# Substitutions in a nanobody against an OmpA-like domain

The target was an OmpA-like domain-containing protein from Flavobacteriaceae.

Target sequence: MIQVTQGDDLAKVFKIENIYFDFDKSNIRYDASVQLAKILEVMQEYPKMKIDVRSHTDSRGSDSYNMALSDRRVKSTIKWLIANGVSADRLTGRGYGESQLTNHCSNGVDCSKEEHQANRRSEFIIVSME

Starting nanobody, numbered sequentially along the chain: QVQLQESGGGLVQAGGSLRLSCAASGTISKVSITGWYRQAPGKERELVASILSSGIADYADSVKGRFTISRDNAKNTVYLQMNSLKPEDTAVYYCAVRQLLRGPGLLLQEYWGQGTQVTVSS

All structures and binding effects described here, however plausible, were computed rather than measured.

1. Substitution of glycine 105 to arginine in the nanobody's CDR3 was disfavored by the calculation. Glycine had only grazed target Gln3, whereas arginine lay against it and formed a hydrogen bond. The added contacts did not explain the result, although the loop may have needed glycine's backbone freedom.

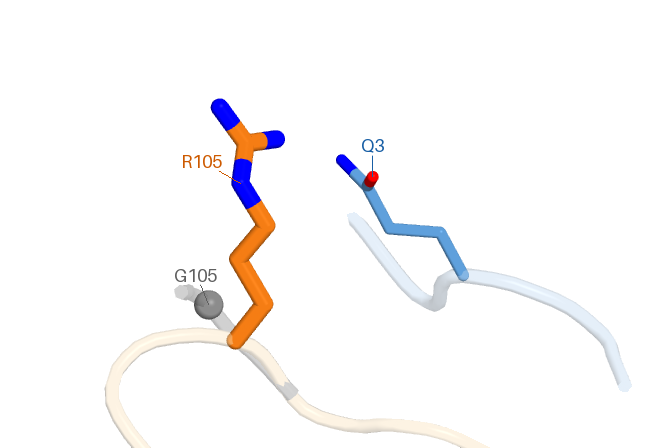
Glycine 105 to arginine, with the old residue in gray, the new side chain in orange and target Gln3 in blue. Dashes in these pictures mark polar contacts in a single prediction; the text goes by what most predictions agree on, which may be fewer bonds.

2. With serine 53 changed to arginine in CDR2, the modelled interface improved, and this candidate replaced the starting sequence as the template. Serine had hydrogen-bonded to target Glu41, which arginine touched only lightly. Longer-range attraction between the opposite charges may have helped, but the direct contacts did not account for the gain.

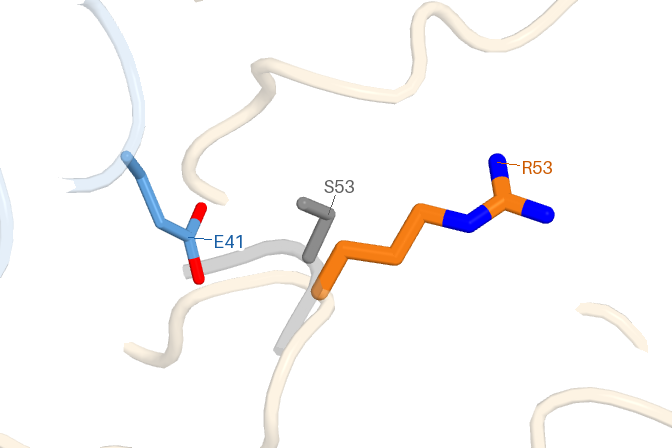
Serine 53 to arginine, beside target Glu41.

3. Aspartate 58 to asparagine in CDR2, with proline 104 to alanine in CDR3, made the modelled interface deteriorate. Asn58 kept the hydrogen bond to target Gln35 and replaced a like-charge approach to Glu17 with another, but gave up the salt bridge to Lys38 and the contact with Val34. Ala104 lacked proline's backbone hydrogen bond to target Gln3. Either substitution could have been responsible.

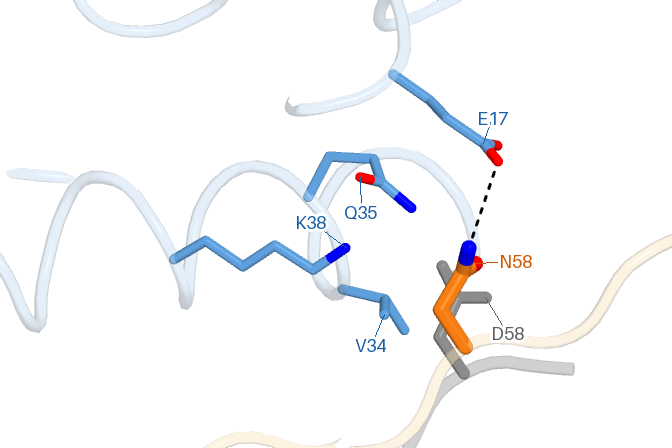
Aspartate 58 to asparagine, with target Glu17, Val34, Gln35 and Lys38.

4. Leucine 52 to isoleucine and isoleucine 56 to valine, both in CDR2, were together favored and entered the template. Ile52 rested on the same helical target residues as leucine had: Ala37, Lys38 and Glu41. Val56 kept the contact with target Ala37 and added Val34. Compact, branched side chains appeared to suit this helix face, though the two contributions could not be separated.

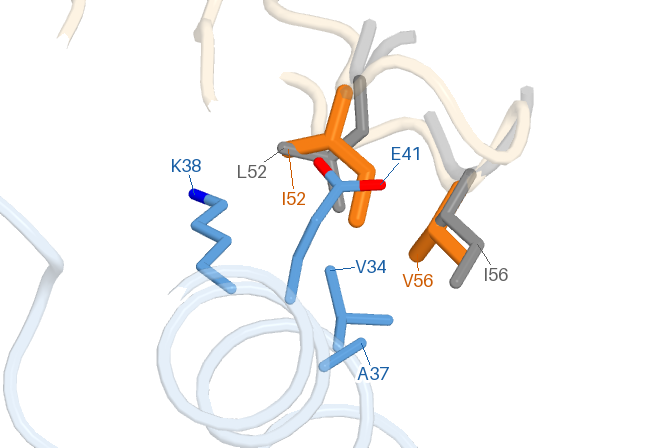
Leucine 52 to isoleucine and isoleucine 56 to valine, with target Val34, Ala37, Lys38 and Glu41.

5. Combining valine 31 to tyrosine in CDR1 with aspartate 58 to serine caused a large deterioration of the modelled interface. Val31 had nestled among target Phe14, Val42, Glu45 and Tyr46; tyrosine, perhaps too bulky for that site, retained only Glu45. Ser58 offered a hydrogen bond to target Lys38 in place of the salt bridge and lost Val34 and Gln35. Elsewhere, binder Ser50 gained a hydrogen bond to target Lys38 and binder Arg53 a salt bridge to Glu41, while binder Lys30, Leu100 and Pro104 lost contacts with target Glu45, Val42 and Gln3, respectively.

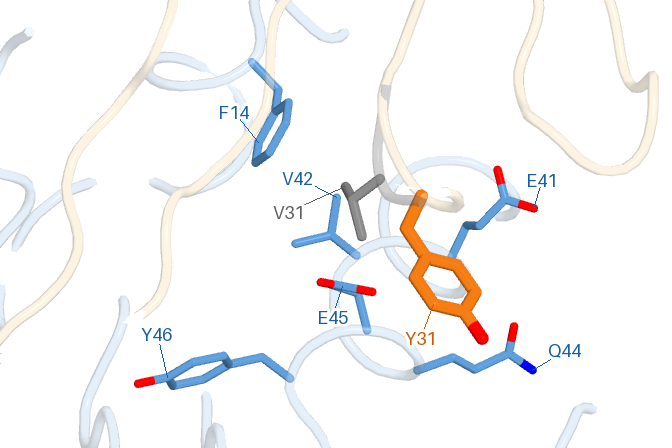
Valine 31 to tyrosine, among target residues including Phe14, Val42, Glu45 and Tyr46.

6. Isoleucine 52 to leucine, paired with aspartate 58 to phenylalanine, was strongly disfavored. The nanobody could not be placed reliably, so its new contacts were unknown. Leucine had been accommodated in the starting design, which cast suspicion on an aromatic ring unable to reproduce aspartate's bonds to target Gln35 and Lys38, but both substitutions may have contributed.

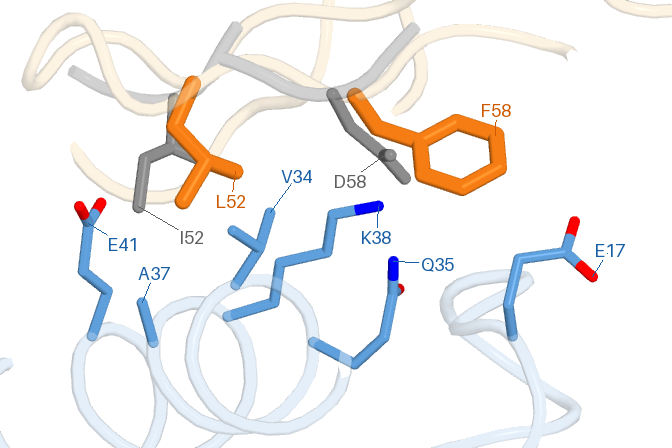
Aspartate 58 to phenylalanine and isoleucine 52 to leucine, with target Glu17, Val34, Gln35, Ala37, Lys38 and Glu41.

7. When leucine 100 was changed to glycine and leucine 108 to isoleucine in CDR3, the modelled interface deteriorated. Leu100 had packed against target Phe14, Val42 and Tyr46, with a backbone hydrogen bond to the last; glycine merely brushed the two rings. Ile108 kept the backbone pairing with target Ile2 and the contact with Phe14, but exchanged packing on Ile2 and Val13 for Val4. Lost hydrophobic packing at position 100 was a plausible cause, despite a new hydrogen bond from binder Arg102 to the backbone of target Glu45.

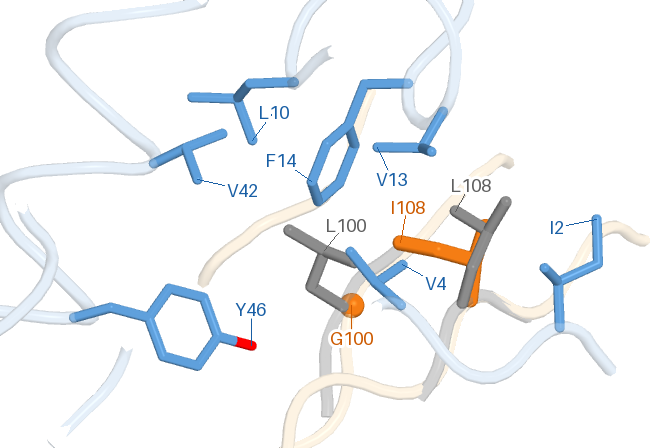
Leucine 108 to isoleucine and leucine 100 to glycine, with target residues including Ile2, Val4, Val13, Phe14, Val42 and Tyr46.

8. Leucine 107 to valine in CDR3 left the modelled interface essentially unchanged, and the template kept leucine. The shorter side chain still lay against target Met1 but no longer against Gln3, suggesting that the latter contact mattered little.

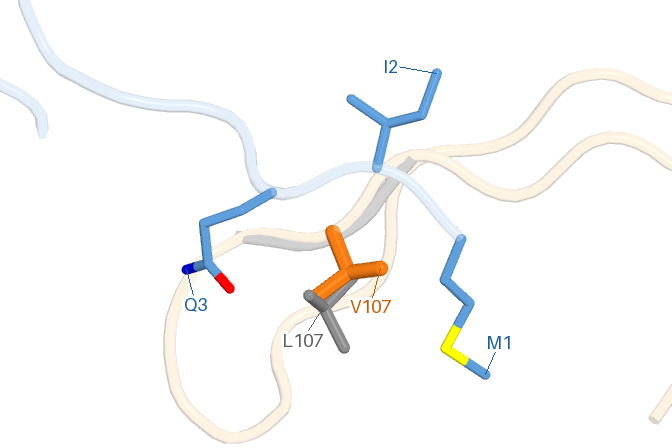
Leucine 107 to valine, beside target Met1, Ile2 and Gln3.

9. The candidate carrying isoleucine 52 to tryptophan and glutamine 109 to tyrosine was disfavored. Tryptophan kept target Lys38 and Glu41, left Ala37 and reached Phe14, Ile16 and Val42. Its neighbors' contacts changed too: binder Val56 traded target Val34 and Ala37 for Lys38, and binder Ile33 lost Lys38. In CDR3, Tyr109 touched target Met1 as glutamine had. The large indole may have disrupted more useful packing than it added, although its effect was not isolated.

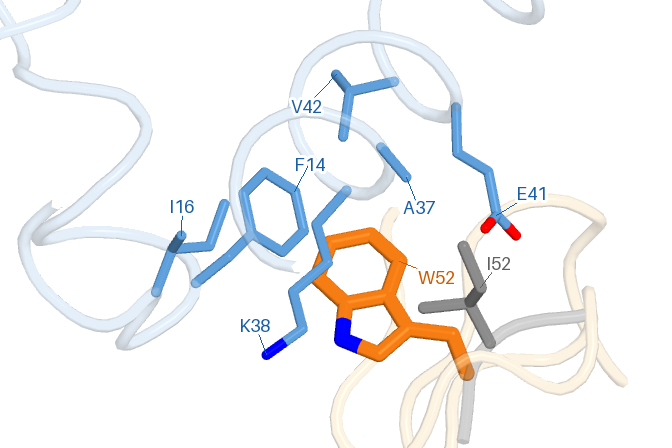
Isoleucine 52 to tryptophan, with target Phe14, Ile16, Ala37, Lys38, Glu41 and Val42.

10. With isoleucine 52 to histidine and leucine 107 to asparagine, the modelled interface deteriorated sharply. No trustworthy arrangement of the complex emerged. Both substitutions put polar groups where aliphatic side chains had packed, the first on the target helix and the second on target Met1 and Gln3, so lost hydrophobic contact was a possible explanation.

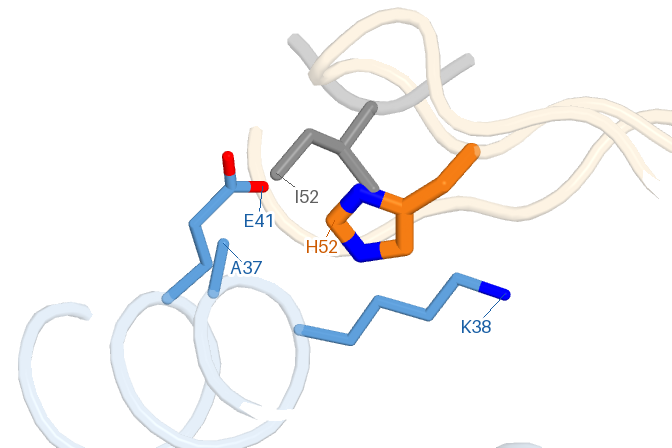
Isoleucine 52 to histidine, with target Ala37, Lys38 and Glu41.

11. Isoleucine 52 to leucine together with leucine 107 to proline was heavily disfavored by the calculation. Again the binding mode was too uncertain to interpret. Proline may have distorted the stretch between binder Leu106 and Leu108, whose backbones had paired with target Val4 and Ile2, but a cost from Leu52 could not be excluded.

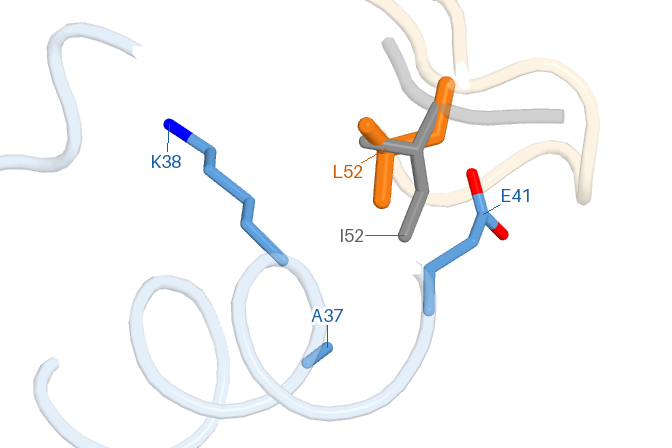
Isoleucine 52 to leucine, with target Ala37, Lys38 and Glu41.

12. Changing both leucine 100 and leucine 106 to phenylalanine made the modelled interface deteriorate. Phe100 kept leucine's packing partners and added target Val4, but lost the backbone hydrogen bond to Tyr46. Phe106 still met target Tyr46 and Met129 and paired with the Val4 backbone, while binder Pro104 lost its hydrogen bond to target Gln3. The extra bulk may have shifted the loop enough to break these bonds.

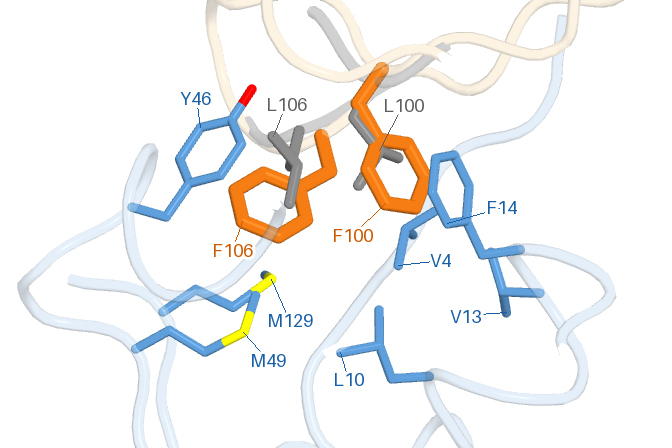
Leucine 100 and leucine 106 to phenylalanine, with target residues including Val4, Phe14, Tyr46 and Met129.

13. Isoleucine 52 to leucine and arginine 53 to serine were, as a pair, strongly disfavored. Leu52 contacted the same target residues as isoleucine, and Ser53 recovered its hydrogen bond to target Glu41, but binder Val56 lost both Val34 and Ala37 on the target. This suggested that the fit of Val56 depended on its CDR2 neighbors.

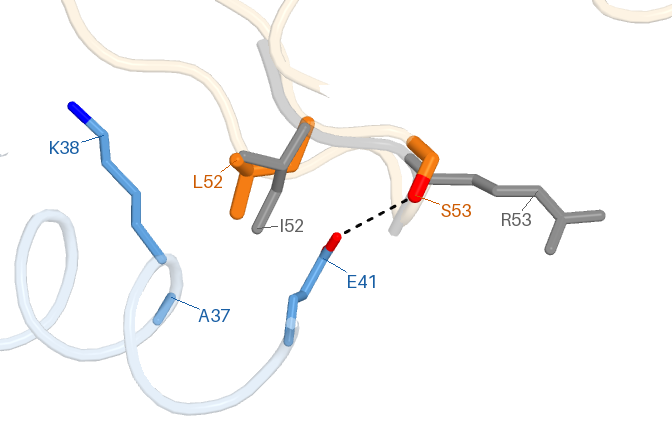
Isoleucine 52 to leucine and arginine 53 to serine, with target Ala37, Lys38 and Glu41.

14. After serine 29 to arginine in CDR1 and proline 104 to leucine, the modelled interface deteriorated. Ser29 had been in marginal contact with target Tyr46, and Pro104 had made a backbone hydrogen bond to target Gln3. Neither replacement engaged the target consistently. Losing proline's restraint on the loop may have contributed.

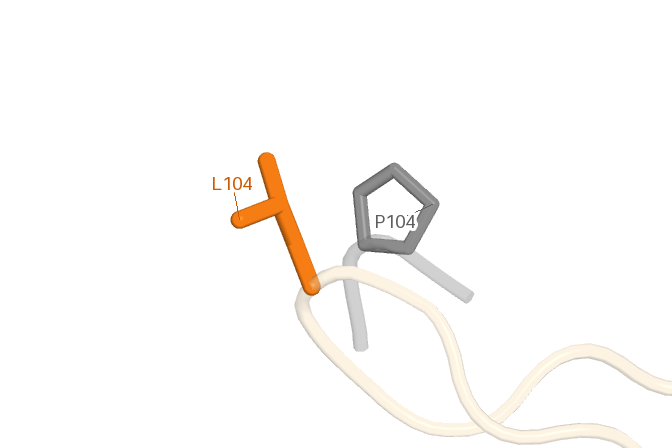
Proline 104 to leucine, with no target residue near enough to be drawn.

15. Leucine 107 to valine combined with leucine 108 to alanine improved the modelled interface, and both were carried forward. Val107 retained target Met1 but not Gln3. Ala108 preserved the backbone pairing with target Ile2 while shedding leucine's packing on Ile2, Val13 and Phe14. Binder Val31 and Leu100 also stopped packing against target Tyr46, and binder Pro104 lost its bond to Gln3. Because Val107 alone had been neutral, the gain pointed to Ala108, at least alongside valine, although the contacts did not explain it.

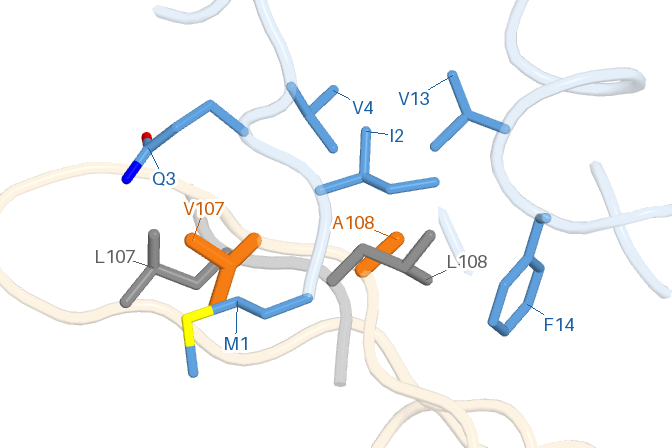
Leucine 108 to alanine and leucine 107 to valine, with target Met1, Ile2, Gln3, Val4, Val13 and Phe14.

Candidate 15 was the best design overall, differing from the start by Ile52, Arg53, Val56, Val107 and Ala108. The calculation strongly favored it over the starting nanobody, and its interface was predicted with moderate confidence.

Final sequence: QVQLQESGGGLVQAGGSLRLSCAASGTISKVSITGWYRQAPGKERELVASIIRSGVADYADSVKGRFTISRDNAKNTVYLQMNSLKPEDTAVYYCAVRQLLRGPGLVAQEYWGQGTQVTVSS

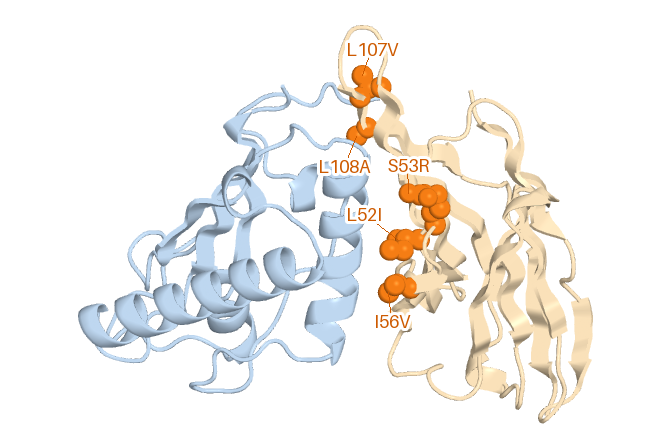
The final complex, with the target in pale blue, the nanobody in pale orange and the side chains that differ from the start as orange spheres.

Overall, the predictions favored a binder that covered target Phe14 and Val42 with aliphatic side chains, Val31 and Leu100. Along the target helix from Val34 to Glu41, they favored binder Ile52, Arg53 and Val56 as a group, with an acidic residue at position 58 opposite target Lys38. At the target's N-terminal segment, they favored backbone pairing through binder positions 106 and 108, with leucine at 106 and the smaller valine and alanine at 107 and 108. Choices to avoid, mostly inferred from paired substitutions, were aromatic rings at binder positions 31, 52, 100 and 106, leucine at 52, a neutral residue at 58, glycine at 100, asparagine or proline at 107, and replacement of Pro104 or Gly105.